Client: How does a binder grip a mostly helical surface where small nonpolar side chains lie among amides and charges? My target is an ABM domain-containing protein from Actinomycetota.

Target sequence: MFCVISQWTATEDLSDELEATVQNAFVPGIMALGAVSVHFVETDERSMQVVTVYPDEETANVAREKQEAIRAQAVDQMPVQYVGEVRGRVFANG

Starting minibinder, 84 residues: SKEAREKKVKRLTGVLKIIKFVIGILVENGAPKKYFESLIKLAEYFYDKIKNDKGGIPEKIKKEMLKILEDDKKILKKNEKKAN

Predicted complex (target, then binder):
């Protein structure tokens, strides 16, 4: 398994509308790229991490361009800013 | 206020763009019907909030939300044979 973790900030308080858009559009879009799971984690009032787990590094690499395009839509259309990402092999899981 | 209305219209326009973009991804990747159902749920959520608006939100936005609902239902209907 291979994980992509991105860091985000919100320019406004997290709203029900943002949460609904994440759950019902962004989650499906990322899952369609072959992710095993994706988690949008509120780490502070206006800070979030997106944890995307792929079955392998190959799948994550193939998905990269489209995942970046999804992020561009979020930046363009929603009150969020992209900070950056880290990528790595999942060496233990439950 | 005018600023609050303009912000709401911008957000609704942005949501429409996101839904249309994601539909493209779902179709291109042969996504299961549950993800198309999620997009319907999102469009219904926003349509329910705006359907009775008395002129602050352009009718084009309302019509586009309804069109997404109709188009996604057509996709689900085509995939129904696969579930049966």
């Amino acid at each position: 398994m291979f994980c992509v973790i991105s860091q985000w900030t919100a320019t406004e308080d997290l709203s029900d509308e943002l949460e609904a858009t994440v759950q019902n559009a962004f989650v499906p879009g990322i899952m369609a790229l072959g992710a095993v799971s994706v988690h949008f984690v509120e780490t502070d009032e206006r800070s979030m991490q997106v944890v995307t787990v792929y079955p392998d590094e190959e799948t994550a690499n193939v998905a990269r361009e489209k995942q970046e395009a999804i992020r561009a839509q979020a930046v363009d259309q929603m009150p969020v800013q992209y900070v950056g990402e880290v990528r790595g092999r999942v060496f233990a899981n439950g | 206020s005018k600023e609050a209305r303009e912000k709401k219209v911008k957000r609704l326009t942005g949501v429409l763009k996101i839904i249309k973009f994601v539909i493209g991804i779902l179709v291109e990747n042969g996504a299961p019907k549950k993800y198309f159902e999620s997009l319907i749920k999102l469009a219904e959520y926003f349509y329910d909030k705006i359907k009775n608006d008395k002129g602050g939100i352009p009718e084009k936005i309302k019509k586009e939300m309804l069109k997404i609902l109709e188009d996604d239902k057509k996709i689900l209907k085509k995939n129904e044979k696969k579930a049966n």

Consultant: It has to cover the nonpolar patches while giving the polar groups suitable neighbors. This binder lays two helices across the site. Every structure and binding change here is a computed prediction, not an observation.

Client: The first trial makes the binder swaps Arg11His, Ile18Arg, Glu28Lys and Phe46Leu. What happens?

Consultant: Predicted affinity falls sharply, and no reliable binding arrangement emerges. Arg18 puts a charge where isoleucine meets target Phe26 and Met78, while Lys28 may repel target Lys66, the glutamate's salt-bridge partner. Either could contribute.

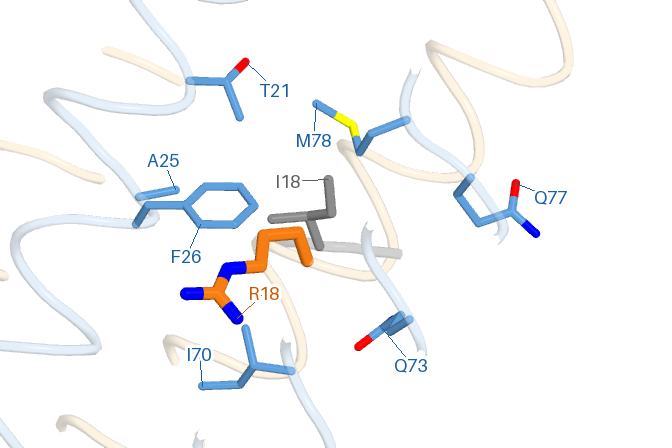
Ile18Arg near target Thr21, Phe26 and Met78, with the old side chain gray, the new one orange and target residues blue. In every panel, a dashed line is a polar contact in that particular model; the text counts only contacts that most of the models share.

Client: What about Tyr35Glu with Leu39Ser?

Consultant: The pair outperforms the start in silico and becomes the best design so far. On the second helix, Glu35 keeps tyrosine's contacts with target Pro28 and Met31, so the ring seems dispensable. Ser39 trades packing against target Ala25 for a hydrogen bond to the target's Asn24 backbone.

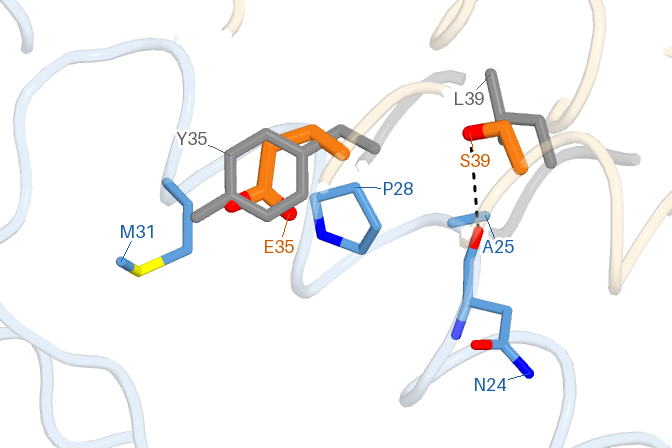
Tyr35Glu and Leu39Ser beside target Asn24, Ala25, Pro28 and Met31.

Client: Building on that, Phe21Pro and Lys49Asn?

Consultant: They are computed to be very unfavorable. Proline loses the ring's contacts with target Ala69 and Ile70 and probably distorts the first helix. Asn49 gives up a salt bridge to target Glu17.

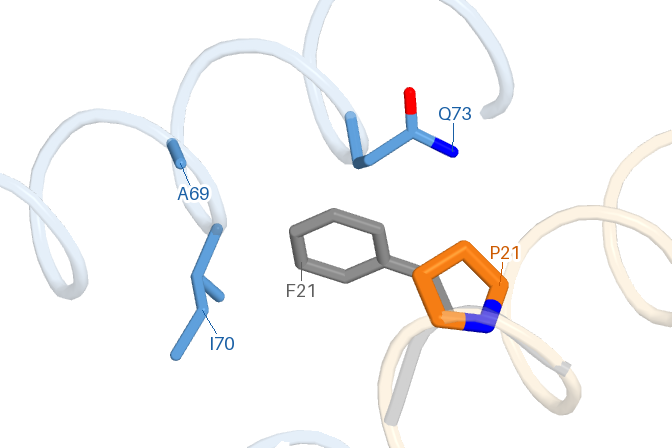
Phe21Pro facing target Ala69, Ile70 and Gln73.

Client: Gly14Leu with Glu35Asp?

Consultant: Predicted affinity decreases greatly, and the binder cannot be placed with confidence. Leucine might crowd target Gln77, which glycine only grazes, and aspartate has less reach toward target Met31, but both explanations are guesses.

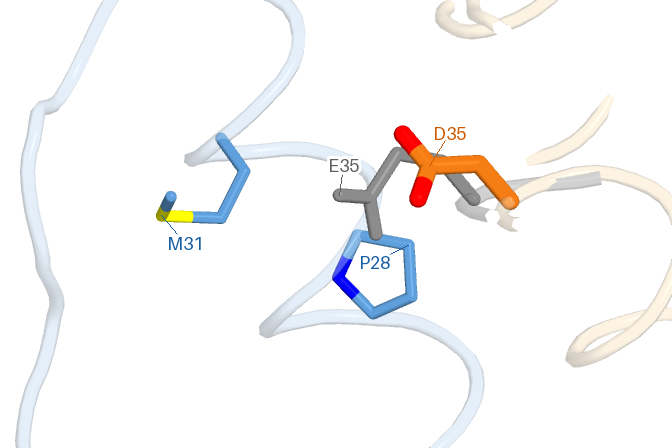
Glu35Asp beside target Pro28 and Met31.

Client: How about Ile25Val, Ser39Leu, Lys41Glu and Phe46Met?

Consultant: Predicted affinity rises, making this the best design so far. Val25 still rests against target Gly29. The restored Leu39 regains target Ala25 while its backbone hydrogen-bonds to that of target Asn24. Glu41 only brushes target Asn24, as lysine does, and Met46 touches target Glu17 less than phenylalanine. Elsewhere, binder Leu12 and Ser38 gain contacts, though binder Glu28 loses its salt bridge. All four swaps carry forward, with none credited alone.

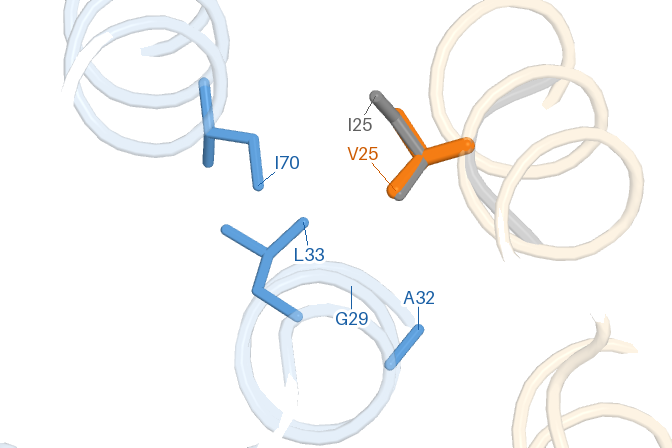
Ile25Val near target Gly29, Ala32, Leu33 and Ile70.

Client: Next, Val15Ile, Phe21Asp, Glu41Met and Tyr45Val?

Consultant: That set underperforms in silico. Asp21 hydrogen-bonds to target Gln73 but abandons target Ala69 and Ile70, and Val45 loses tyrosine's hold on target Glu17 and Ala20. The new hydrogen bond seems a poor exchange for aromatic packing.

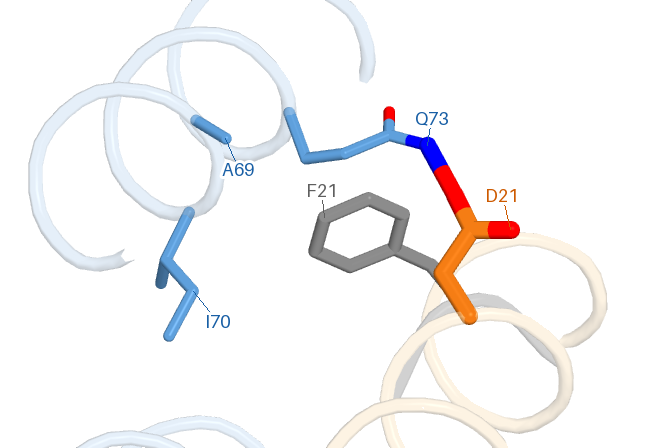
Phe21Asp opposite target Ala69, Ile70 and Gln73.

Client: And Glu35Asp with Leu42Asn?

Consultant: This trial is predicted to be harmful. The shorter Asp35 no longer reaches target Met31. Asn42 gains a hydrogen bond to target Thr21 but loses target Ala20 and Ala25, whose methyl groups probably suit leucine better.

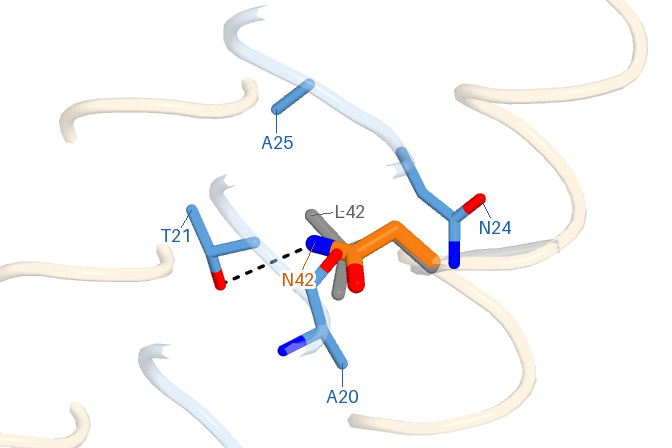
Leu42Asn among target Ala20, Thr21, Asn24 and Ala25.

Client: What do Arg11Gln and Asn29Lys do?

Consultant: Predicted affinity stays about level, so neither is kept. Gln11 replaces a salt bridge to target Glu17 with a hydrogen bond to target Glu12. Lys29 leaves target Lys66 for target Leu33, while binder Glu28 pairs with that target lysine again. The exchanges may cancel.

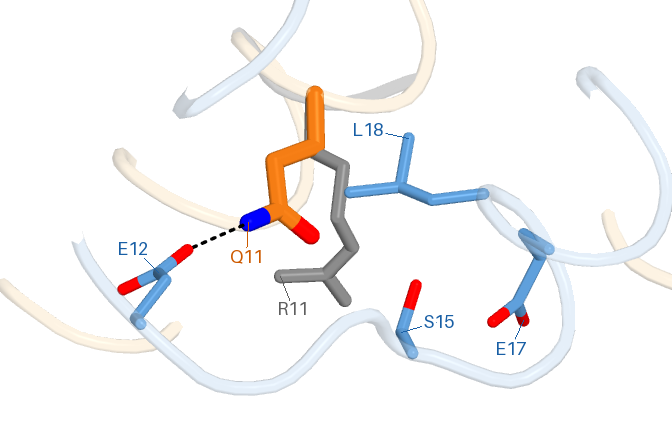
Arg11Gln near target Glu12, Glu17 and Leu18.

Client: Suppose Glu41Lys and Met46Phe restore those starting residues?

Consultant: Predicted affinity falls steeply. Phe46 leans on target Glu17 again, but binder Arg11 loses its salt bridge there and binder Leu12 its packing, perhaps through crowding. Lys41 makes no lasting contact. At least one of Glu41 and Met46 therefore seems to matter, despite scarcely touching the target.

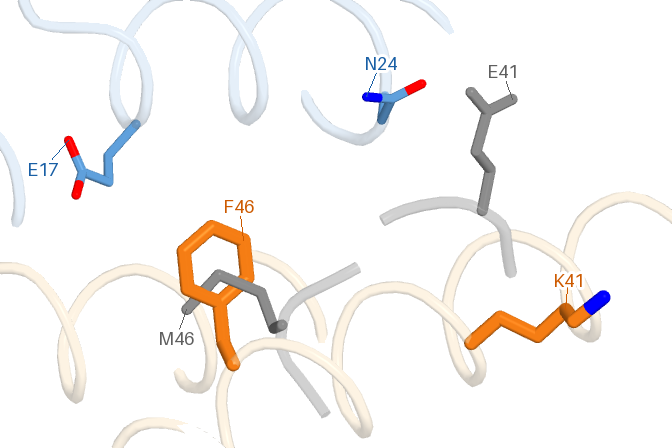
Met46Phe and Glu41Lys with target Glu17 and Asn24.

Client: Then Arg11Leu, Leu12Phe, Lys17Glu and Leu26Ser?

Consultant: Together they are computed to be strongly unfavorable. Leu11 cannot form arginine's salt bridge with target Glu17, and Ser26 loses leucine's nonpolar contact with target Pro28. Binder positions 12 and 17 keep their partners, making them less obvious suspects.

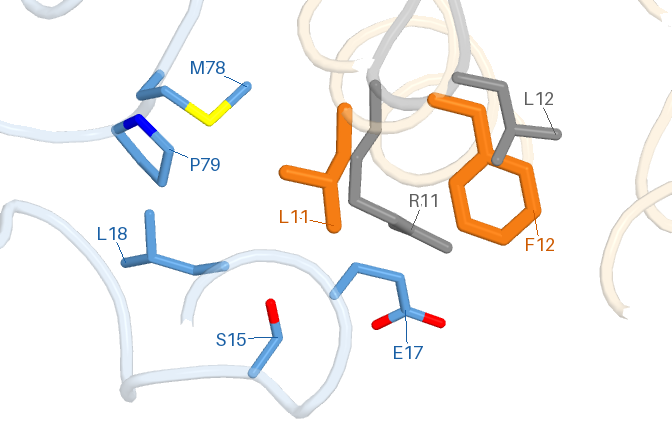
Arg11Leu and Leu12Phe near target Glu17, Leu18 and Pro79.

Client: What of Val15Ile, Ala31Val, Glu41Arg and Leu42Val?

Consultant: This variant underperforms badly in silico. Val42 loses all of leucine's packing, from target Ala20 to Ala25, probably because it is too short. New contacts from Ile15 to target Glu17 and Val31 to target Ala32 apparently fail to compensate, and Arg41 finds no steady partner.

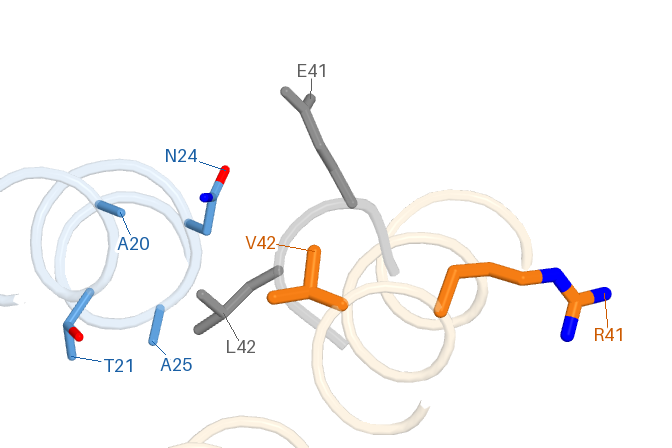
Leu42Val and Glu41Arg beside target Ala20, Thr21, Asn24 and Ala25.

Client: Ile18Trp with Lys49Arg?

Consultant: There is a large decrease in predicted affinity. Trp18 keeps target Thr21 and Phe26 but shifts from target Gln77 and Met78 to target Ile70, Gln73 and Ala74. Its bulk may fit poorly. Arg49 gains a salt bridge to target Glu17 as binder Arg11 switches to target Glu12.

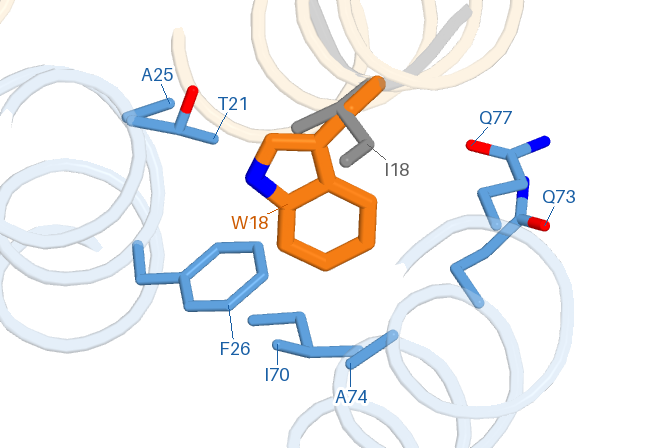
Ile18Trp among target Thr21, Phe26, Ile70, Gln73 and Ala74.

Client: How do Ala31Val and Glu41Gln fare?

Consultant: They are predicted to be very harmful. In the binder's loop, Val31 presses on target Ala32 while binder Asn29 loses that contact. Gln41 gives up a negative charge and a faint touch on target Asn24. These small changes don't explain so large an effect.

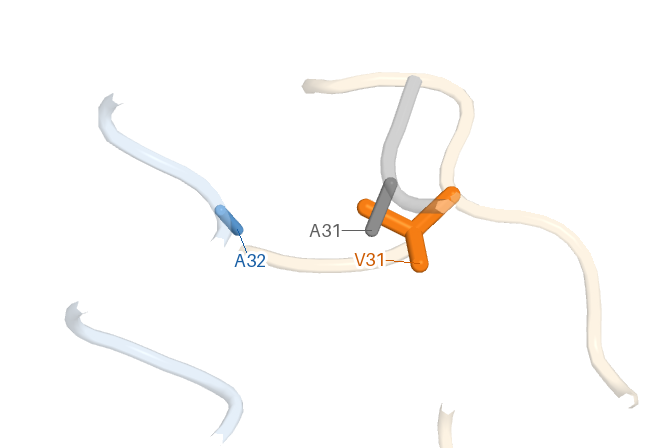
Ala31Val next to target Ala32.

Client: Gly14Ser and Asn29Asp?

Consultant: They are predicted to be harmless but bring no clear gain, so the best design so far stands. Ser14 adds a hydrogen bond to target Gln77, and Asp29 turns a hydrogen bond with target Lys66 into a salt bridge. The cost of shedding water may offset both.

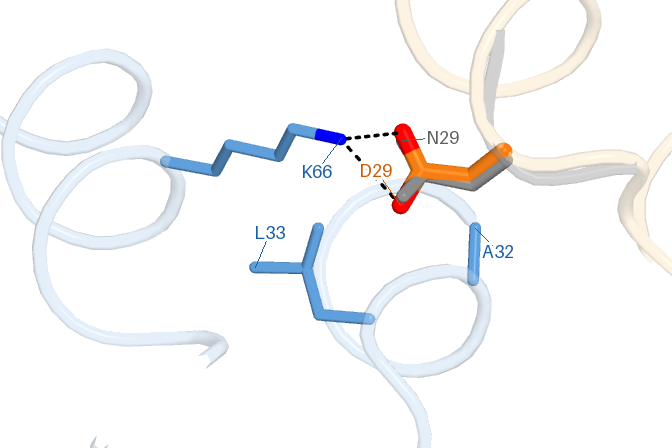
Asn29Asp near target Ala32, Leu33 and Lys66.

Client: What about Asn29Ser with Glu35Asp?

Consultant: Predicted affinity decreases. Ser29 loses target Lys66, and Asp35 again misses target Met31. Since the variant with Lys29 also gives up the former contact without a net penalty, I suspect the aspartate.

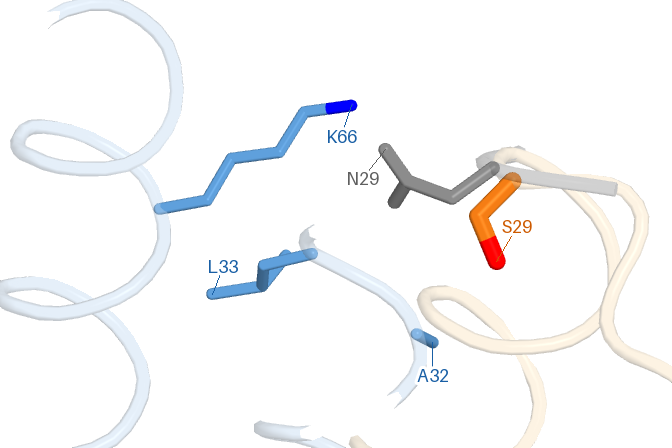
Asn29Ser beside target Ala32, Leu33 and Lys66.

Client: And Arg11Lys, Lys17Asn, Leu26Tyr and Leu39Phe?

Consultant: The combination is computed to be highly unfavorable. Tyr26 loses target Pro28, which Phe39 now touches, and the backbone hydrogen bonds from binder positions 38 and 39 to target Asn24 disappear. The larger rings may shift how the helices sit. Lys11 also leaves target Glu17 for target Glu12.

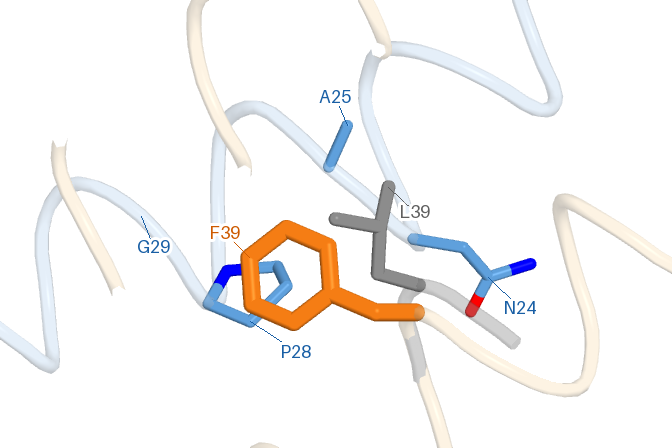
Leu39Phe facing target Asn24, Ala25, Pro28 and Gly29.

Client: What follows from Ile18Arg, Phe21Tyr, Ser38Val and Leu39Trp?

Consultant: Predicted affinity falls a long way, with no dependable model of the complex. Arg18 again brings charge to a largely nonpolar patch, Val38 lacks serine's hydroxyl for bonding to target Asn24, and Trp39 may be too large beside target Ala25.

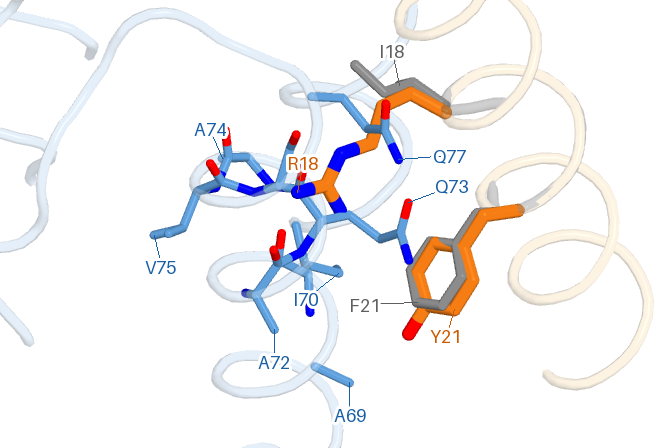
Ile18Arg and Phe21Tyr, laid onto the earlier design's pose, near target Ala69, Ile70, Gln73 and Gln77.

Client: Ile18Ala, Phe21Thr, Ala31Thr and Leu39Ala?

Consultant: This design underperforms severely in silico, and its placement is also uncertain. Shrinking binder positions 18, 21 and 39 probably strips away much of the packing against target Phe26, Ile70 and Ala25, respectively.

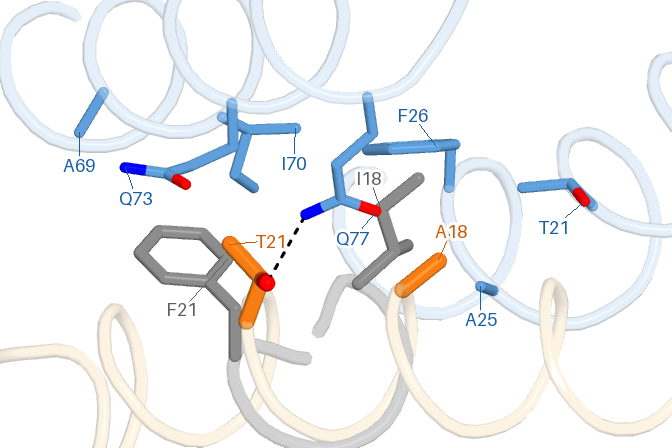
Ile18Ala and Phe21Thr with target Thr21, Phe26, Ala69 and Ile70.

Client: How about Lys7Pro, Phe21Leu, Glu35Asp and Leu39Met?

Consultant: They are predicted to be strongly harmful. Pro7 removes a salt bridge to target Glu12 and may disturb the helix. Leu21 loses target Ala69 and Asp35 loses target Met31, although Met39 keeps target Ala25.

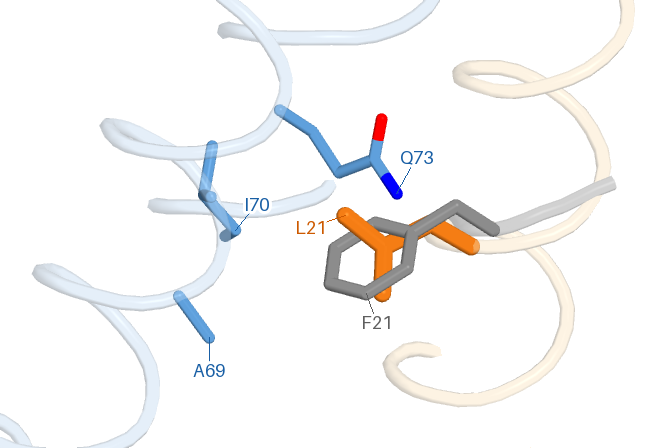
Phe21Leu against target Ala69, Ile70 and Gln73.

Client: Which design is best overall?

Consultant: The one from the fifth trial, which far outperforms the start in silico and has a confidently modelled interface. It carries Ile25Val, Tyr35Glu, Lys41Glu and Phe46Met, with position 39 back at leucine.

Final sequence: SKEAREKKVKRLTGVLKIIKFVIGVLVENGAPKKEFESLIELAEYMYDKIKNDKGGIPEKIKKEMLKILEDDKKILKKNEKKAN

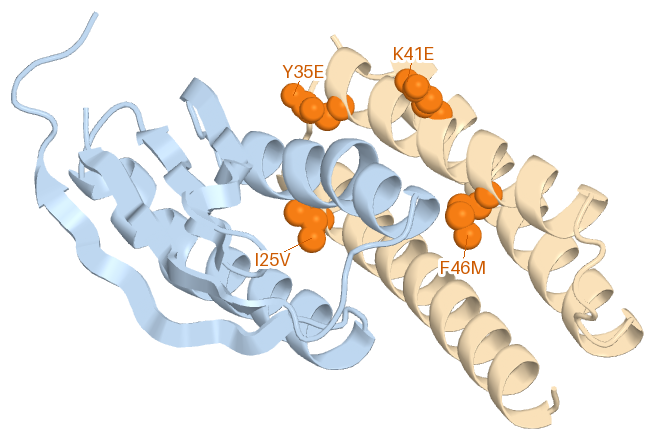
The whole final complex, with the target pale blue, the binder pale orange and side chains that differ from the start as orange spheres.

Client: So what does this target want from a binder?

Consultant: Swaps always come in groups here, so each preference is an inference. The predictions favor a closely fitted nonpolar center: binder Ile18 against target Phe26 and Met78, Phe21 against target Ala69 and Ile70, Leu26 on target Pro28, and Leu42 across target Ala20 and Ala25. Binder position 39 accommodates leucine or serine.

Around that center, they favor binder Glu35 for its reach to target Met31, Ser38 for hydrogen bonds to target Asn24, and positive or polar partners for target Glu12 and Glu17. They also favor keeping binder Glu41 and Met46, for reasons the contacts leave unclear, while position 29 tolerates either charge.

They disfavor prolines in the first helix, aspartate at position 35, and charging, shrinking or enlarging the nonpolar anchors, even when a new hydrogen bond comes in exchange.